Client: The target is phosphopantetheine adenylyltransferase from a Chloroflexota bacterium, and the binder is a 64-residue minibinder.
Target sequence: MHALVPGTFDPVTNGHLGLISRAARMFDRLTVGVYEGSDQPTLFSAAERLELMTAALKDHANVSACLYDGTTVGFARQIGAGVLVRGIRVPTDFDYELSLAHMNEALDDSIDTICLISSLSDAFISSSLIREVALLGQDVSTWVPANVAKALADKISNRR
Starting binder sequence: RTIKEQIEILRKAKEKFPGDIAEILDLLIVLLEHYKKKGNEFLYSSEAYRFSDAQVDFLEEFLQ

Co-folded model of the target and the binder:
Amino acid sequence: MHALVPGTFDPVTNGHLGLISRAARMFDRLTVGVYEGSDQPTLFSAAERLELMTAALKDHANVSACLYDGTTVGFARQIGAGVLVRGIRVPTDFDYELSLAHMNEALDDSIDTICLISSLSDAFISSSLIREVALLGQDVSTWVPANVAKALADKISNRR
Amino acid sequence: RTIKEQIEILRKAKEKFPGDIAEILDLLIVLLEHYKKKGNEFLYSSEAYRFSDAQVDFLEEFLQ
Repeated sequence: MHALVPGTFDPVTNGHLGLISRAARMFDRLTVGVYEGSDQPTLFSAAERLELMTAALKDHANVSACLYDGTTVGFARQIGAGVLVRGIRVPTDFDYELSLAHMNEALDDSIDTICLISSLSDAFISSSLIREVALLGQDVSTWVPANVAKALADKISNRR
Repeated sequence: RTIKEQIEILRKAKEKFPGDIAEILDLLIVLLEHYKKKGNEFLYSSEAYRFSDAQVDFLEEFLQ
């Protein structure tokens, strides 16, 4: 079974990698889809987000990352993934993911969505929290891969 | 709920969670203190603020 883990990953965090590691044990093949959508401001470019993700995944033999645009279910069909994998950290995530799963089913009813419940320690990690506190000068190295911590520091240095 | 009320709940939650969880709750508090100091309603629409608000909702329920 081939599954897709879609997201923006701006940047990838240890919370994302926890989800990805668990999904990698459940499926024969896992693709991490890094959305390259053009209209939302991101701290890292699509190419940067893919590079950071690819480096973070190097120890997972059945996991690969690639950029995609368009609909997530369209991309899942294109690569032969029958399942989307999402994460739930808090109850409000469930409301969002249920709505998203219904929208995706309306677009292509052959592709299932599953949601994994985050571990307690991962439930409080988000890319948006990490970005904002890093810009405030906080050390975030505990909650992101080493390459991501370095990339955040470099972005902050270039911004002054 | 207000930023001050969120910070209060996060501080109470830290007393329940040692180690790594308490440390990331500190990051949420740092972020919220920054927003409180700014006093700017435009910050309330931020993705990180909405994430914090969702976490505070969860923590209130958990701490009952």
Every structure and binding effect discussed here is computed; however plausible, none has been measured.

Client: Take the mutant with E47L, F58W and L59Q, all on the binder's helix 3. What happens?

Consultant: It is predicted to strongly destabilize the complex, so the starting sequence remains the working design. Before the change, Glu47 packs against the target's Ser128 and forms a salt bridge with its Arg131, Phe58 covers Pro91, and Leu59 covers Phe124. The mutant has no reliable modelled pose, so its new contacts are unknown. One likely factor is that Leu47 has no charge to offer Arg131, but the three mutations can't be separated.

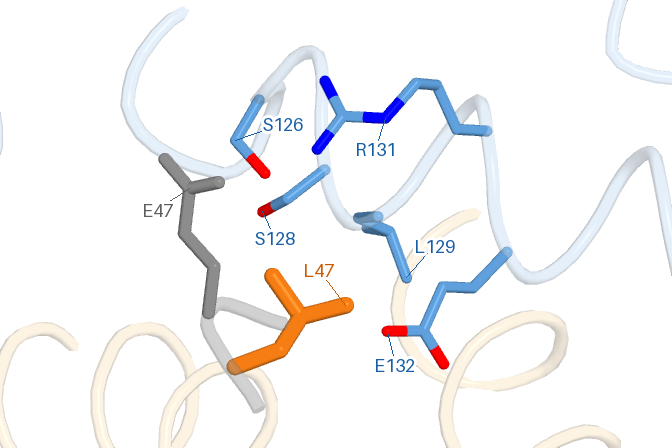
Close-up of E47L laid onto the earlier design's pose, with the old side chain gray, the new one orange, and target residues Ser126, Ser128, Leu129, Arg131 and Glu132 blue. The close-ups each come from a single predicted structure, whose polar contacts are dashed; the text follows the consensus of the predictions, so the two can differ.

Client: Next, L28M and V30I on helix 2, with S45E in a loop. How does that mutant do?

Consultant: This one is predicted to stabilize the complex, and all three mutations enter the working design. Leu28 touches the target's Leu129; Met28 keeps that contact and adds Phe124. Ile30 stays against Gln138, as Val30 did, and residue 45 has no steady contact either way. Elsewhere, the binder's Phe51 loses Leu129 and its Phe58 loses Pro91. The longer, flexible Met28 reaching a second nonpolar residue may explain the gain, though the mutations were not tested apart.

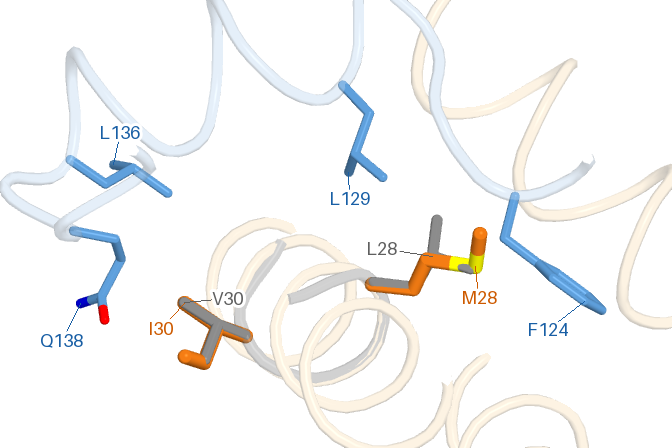
Close-up of L28M and V30I near target residues Phe124, Leu129, Leu136 and Gln138.

Client: What about L27A, I30Y and L31Y, all on helix 2?

Consultant: Together they are predicted to destabilize the complex strongly, and none is kept. In the working design, Leu27 sits among the target's Val133, Gln138 and Trp143, Ile30 lies on Gln138, and Leu31 packs on Leu129 and Glu132. No dependable pose emerges for the mutant. Plausibly, Ala27 is too small to fill Leu27's place while the two tyrosines are bulkier than what they replace, but the individual shares are unknown.

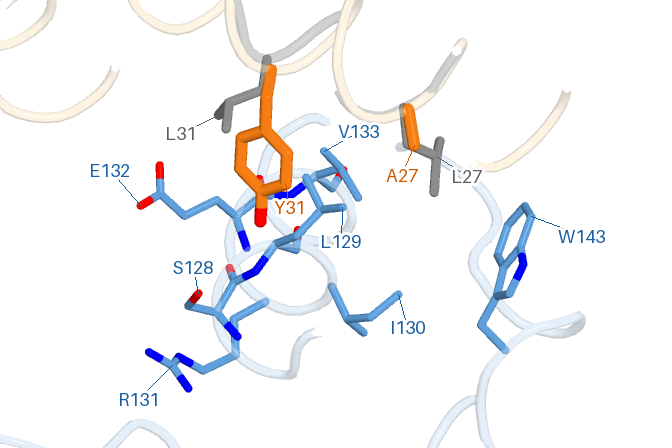
Close-up of L27A and L31Y laid onto the earlier design's pose, with target residues Ser128 to Glu132, Val133 and Trp143.

Client: And I24V with Y35F, also on helix 2?

Consultant: The predicted stability of the complex is about unchanged, so the working design stays as it is. Ile24 touches the target's Phe124, Ile125, Leu129 and Trp143; Val24 keeps only Phe124 and Trp143. Phe35 loses the hydrogen bond that Tyr35 makes to Glu132, and the binder's Ser46 loses one to the same residue. Val24 is still nonpolar, which may be why the smaller contact set is tolerated.

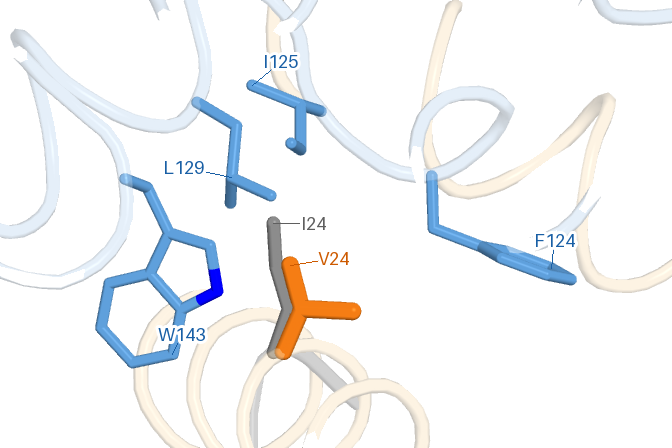
Close-up of I24V near target residues Phe124, Ile125, Leu129 and Trp143.

Client: Consider I21R, E23P and I24Q on helix 2, plus E47D on helix 3.

Consultant: That mutant is predicted to be strongly destabilizing, and the working design is retained. Ile21 normally packs on the target's Leu120, Ser121 and Phe124, Glu23 on Trp143, and Ile24 on Phe124, Ile125, Leu129 and Trp143, while Glu47 pairs with Arg131. The mutant's pose can't be trusted, so what replaces these contacts is unclear. A charged Arg21 and a polar Gln24 probably suit this largely nonpolar surface poorly, but four mutations arrive at once.

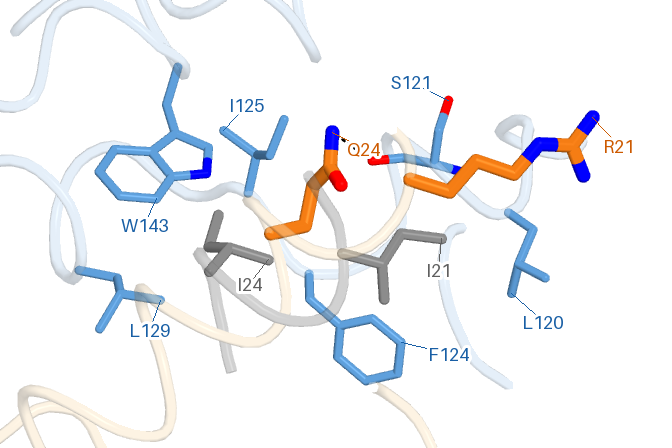
Close-up of I21R and I24Q laid onto the same site, with target residues Leu120, Ser121, Phe124, Ile125, Leu129 and Trp143.

Client: Now Y44D in a loop, with Q55S, F58Y and E61Q on helix 3.

Consultant: Here the complex is predicted to be stabilized, and all four mutations are carried forward. Phe58 has no steady contact in the working design, whereas Tyr58 packs on the target's Val90, Pro91 and Phe124. Ser55 keeps Phe124 but gives up Val90 and the side-chain hydrogen bond that Gln55 makes to the backbone of Ala123. The binder's Ala54 trades Val90 for Thr92, and Ser46 loses its hydrogen bond to Glu132. Residues 44 and 61 make no steady contact before or after. Tyr58's aromatic ring covering nonpolar residues may outweigh the losses.

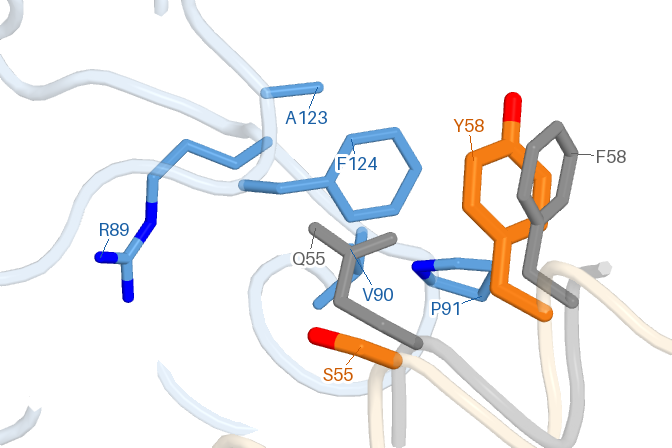
Close-up of Q55S and F58Y near target residues Arg89, Val90, Pro91, Ala123 and Phe124.

Client: How about I24R and I30T on helix 2?

Consultant: The pair is predicted to destabilize the complex strongly, so neither is adopted. Ile24 packs on the target's Phe124, Leu129 and Trp143. Arg24 keeps Trp143, touches Ile125 and gains a hydrogen bond to the backbone of Ser121, but loses Phe124 and Leu129. Thr30 makes only slight contact with Leu136 and Gln138, although the binder's Phe51 regains Leu129. A likely reason is that the new hydrogen bond doesn't repay the cost of placing a charge where a nonpolar side chain was.

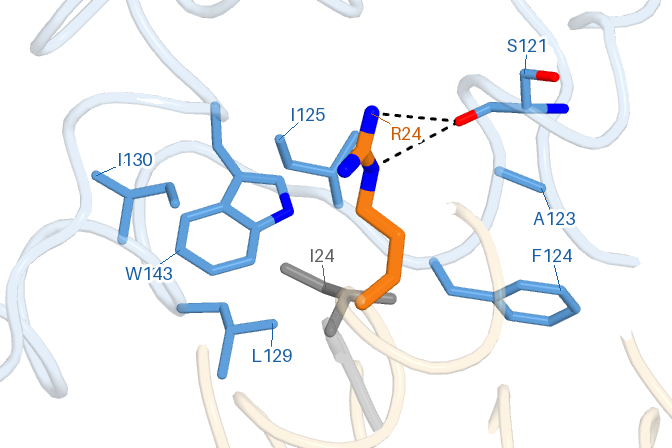
Close-up of I24R near target residues Ser121, Ala123, Phe124, Ile125, Leu129, Ile130 and Trp143.

Client: And M28V on helix 2 with A48S on helix 3?

Consultant: Strong destabilization is predicted, and the working design keeps Met28 and Ala48. Val28 holds on to the target's Leu129 but loses Phe124. Ala48 makes a backbone hydrogen bond to Ser128 and packs on Ser128 and Glu132; Ser48 instead uses its side chain to hydrogen-bond Ser128's backbone and Glu132. Val28's shorter reach could contribute, yet the contacts alone don't account for so large an effect.

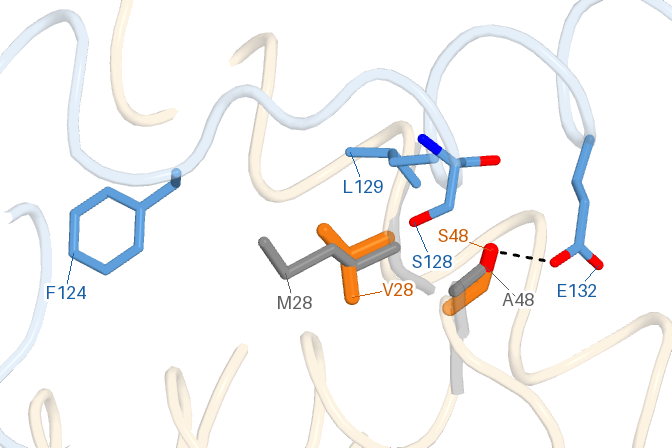
Close-up of M28V and A48S near target residues Phe124, Ser128, Leu129 and Glu132.

Client: What do I30V on helix 2, E41A in a loop and Y58E on helix 3 do?

Consultant: They are predicted to destabilize the complex, less severely than the previous mutant, and are not kept. Val30 still packs on the target's Gln138, and residue 41 has no steady contact either way. Glu58 keeps Pro91 but loses Val90 and Phe124, while the binder's Ala54 gains Val90. Exchanging an aromatic ring for a charged side chain beside nonpolar residues is the likeliest cause.

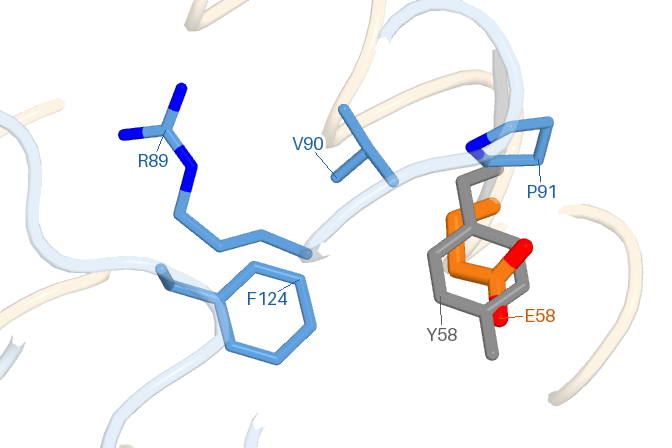
Close-up of Y58E near target residues Arg89, Val90, Pro91 and Phe124.

Client: Then F17W in a loop, with F51S and Y58F on helix 3.

Consultant: This mutant is predicted to destabilize the complex strongly; the working design doesn't change. Trp17 still packs on the target's Leu120, and Phe58 keeps all of Tyr58's contacts: Val90, Pro91 and Phe124. The marked difference is at 51, where Phe51 packs on Arg89, Phe124, Ile125 and Ser126 but Ser51 has just a hydrogen bond to Ser126. Losing that large aromatic side chain probably matters most, though no mutant tests it alone.

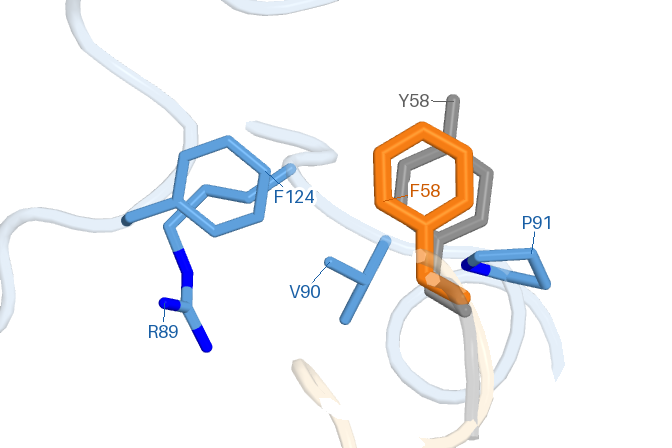
Close-up of Y58F near target residues Arg89, Val90, Pro91 and Phe124.

Client: Next come I21Q, L25R and L27F on helix 2.

Consultant: The complex is predicted to be strongly destabilized, and all three are dropped. Ile21 packs on the target's Leu120, Ser121 and Phe124, Leu25 on Phe124, and Leu27 on Val133, Gln138 and Trp143. The mutant yields no trustworthy pose to compare. Gln21 and Arg25 bring polarity and charge to positions that meet Phe124, a probable handicap, but the effect can't be divided among the three.

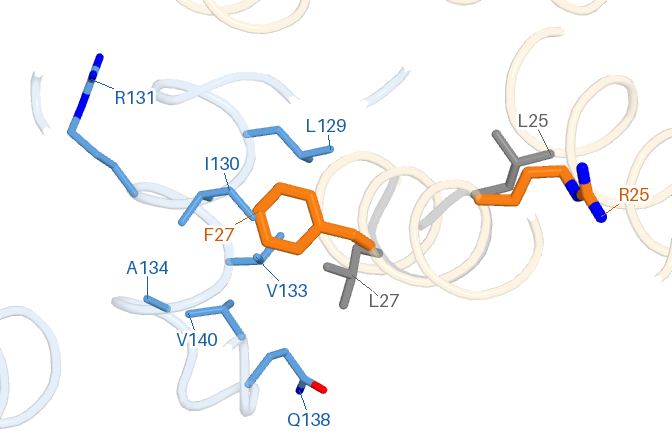
Close-up of L25R and L27F laid onto the earlier design's pose, with target residues Leu129, Ile130, Arg131, Val133, Ala134, Gln138 and Val140.

Client: What if F17W is combined with I21S and I24H?

Consultant: That combination is predicted to be strongly destabilizing, so the working design stands. Trp17 keeps the target's Leu120 and adds Phe124, but Ser21 has no steady contact, and His24 packs only on Ser121 in place of Phe124, Leu129 and Trp143. The binder's Glu23 also loses Trp143, while Asp26 gains it, Leu27 reaches Ile130 and Phe51 reaches Leu129. The small, polar Ser21 and the polar His24 likely make poor substitutes for two isoleucines.

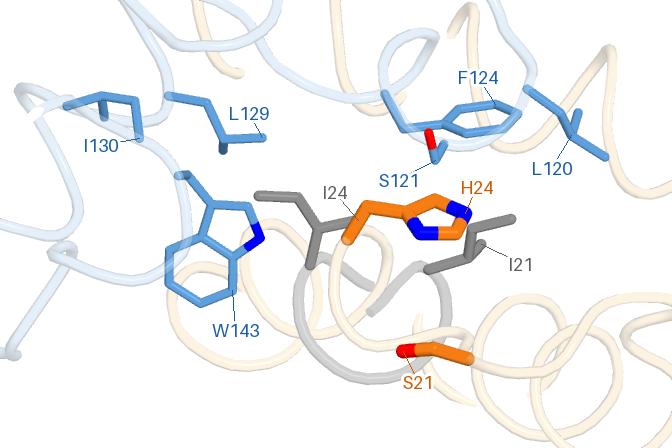
Close-up of I21S and I24H near target residues Leu120, Ser121, Phe124, Leu129, Ile130 and Trp143.

Client: Consider E23Q on helix 2 and S52I on helix 3.

Consultant: Both join the working design, because the mutant is predicted to stabilize the complex. Gln23 packs on the target's Trp143 just as Glu23 does. Ser52 has no steady contact, whereas Ile52 packs on Leu129, and the binder's Leu31 gains Val133. The added nonpolar contact at 52 is a reasonable explanation, without ruling out a contribution from Gln23.

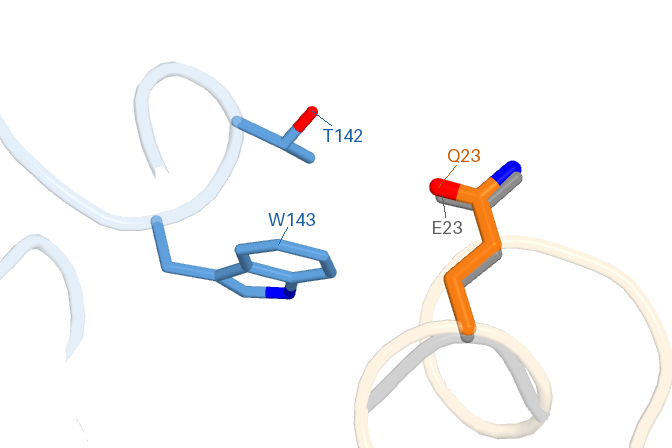
Close-up of E23Q near target residues Thr142 and Trp143.

Client: And R11E on helix 1, S46R in a loop and F62L on helix 3?

Consultant: The prediction is a stabilized complex, and the working design takes up all three. Ser46 only grazes the target's Glu132; Arg46 forms a salt bridge with it. Residues 11 and 62 have no steady target contact before or after. Opposite charges meeting at 46 probably help, though the other two mutations could also play a part.

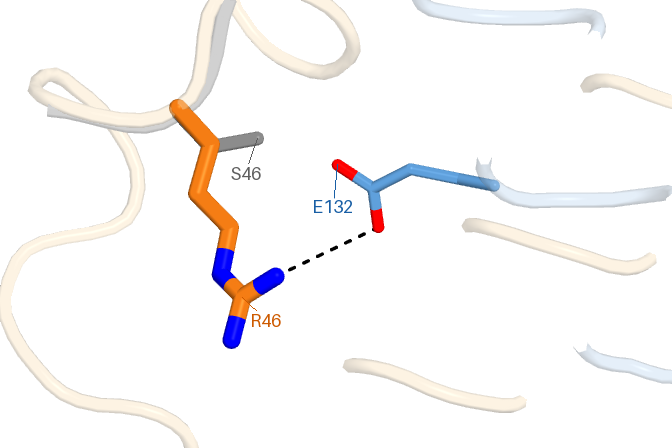
Close-up of S46R near target residue Glu132.

Client: How does the mutant with R1M in the N-terminal loop, and K36D and K37E on helix 2, compare?

Consultant: It is predicted neither to stabilize nor to destabilize the complex noticeably, so the working design is left alone. None of the three positions has a steady target contact, with the old residue or the new. That absence fits the flat result, even with two lysines turned acidic.

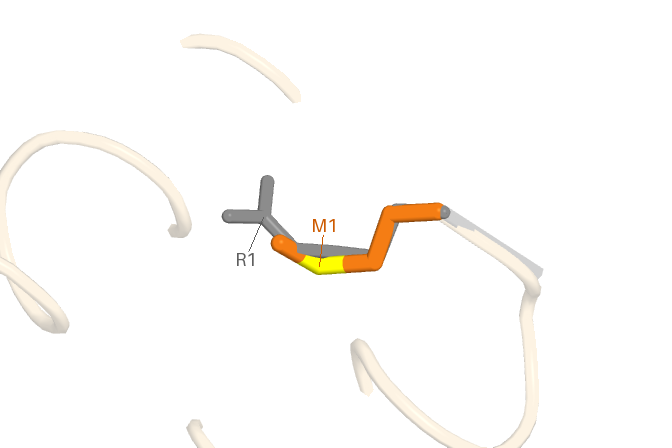
Close-up of R1M, with no target residue close enough to be drawn.

Client: K4E on helix 1 and N40E in a loop?

Consultant: Again the predicted stability is about the same, and neither mutation is adopted. Both positions lack steady target contacts before and after, which probably explains the small effect.

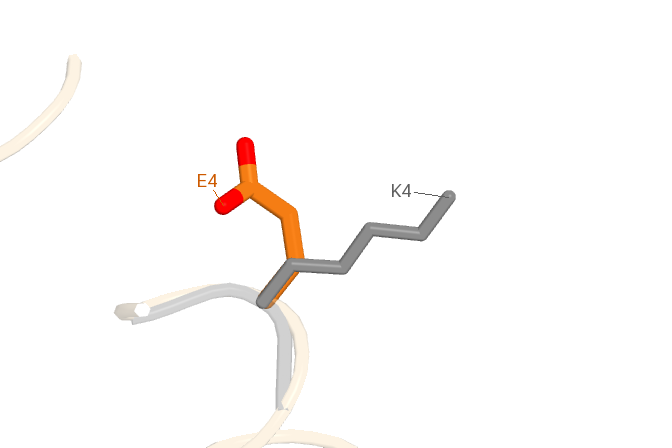
Close-up of K4E, with no target residue close enough to be drawn.

Client: What about K4E with E15K on helix 1 and D20E on helix 2?

Consultant: Little change is predicted for the complex, and the working design is kept. Residues 4 and 15 stay clear of the target. Asp20 brushes Thr142 and Trp143, while the longer Glu20 packs on Thr142 alone; that modest exchange gives no clear advantage.

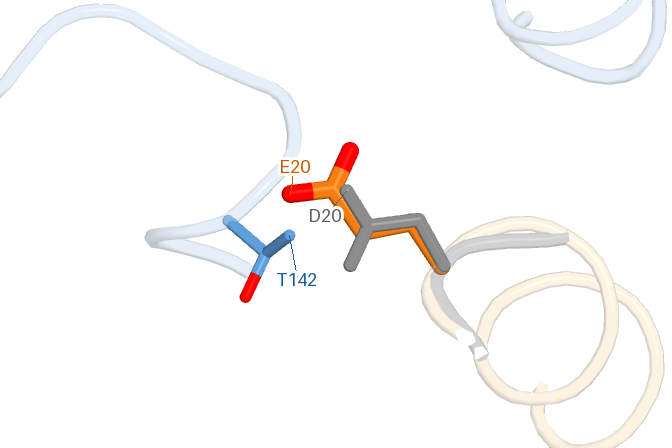
Close-up of D20E near target residue Thr142.

Client: Which design is best overall, then?

Consultant: The working design after S46R and its partners, R11E and F62L. It is predicted to be far more stable in complex than the starting design, and its modelled interface is confident.
Final binder sequence: RTIKEQIEILEKAKEKFPGDIAQILDLMIILLEHYKKKGNEFLDEREAYRFIDASVDYLEQLLQ

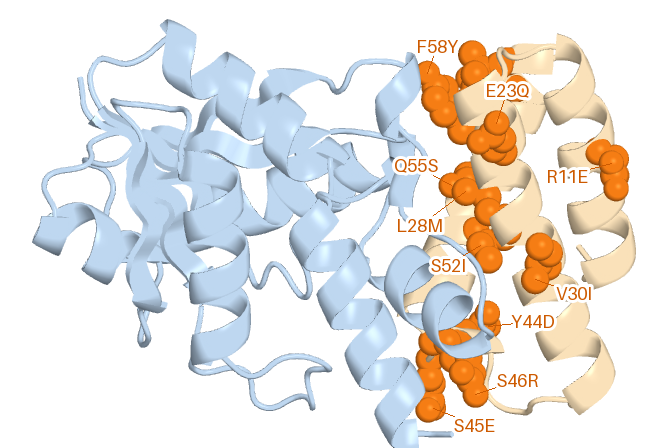
The whole final complex, with the target pale blue, the binder pale orange, and the side chains that differ from the start shown as orange spheres.

Client: So what does this target want from a binder?

Consultant: The predictions favor a nonpolar helix 2 set against the target's Phe124, Leu129 and Trp143. Isoleucine suits positions 21 and 24; valine at 24 appears tolerable, while every polar or charged replacement tried at either position sits in a strongly destabilized mutant. Leucine is the safe choice at 27, since both alanine and phenylalanine appear in poor combinations. Methionine at 28 looks better than valine, and isoleucine is favored at 30.

On helix 3, keep Phe51 and an aromatic residue at 58. Tyrosine and phenylalanine make the same contacts there in the later design, whereas glutamate loses two of them. Ile52 adds nonpolar cover over Leu129, and Ala48 is best left alone.

Charge belongs at the edge: Glu47 opposite the target's Arg131, and Arg46 opposite its Glu132. Avoid proline at 23, where glutamine serves well. Positions without target contact, such as 1, 4, 36, 37 and 40, offer little predicted return. Most of these mutations were tested in groups, so the lessons about single positions remain inferences.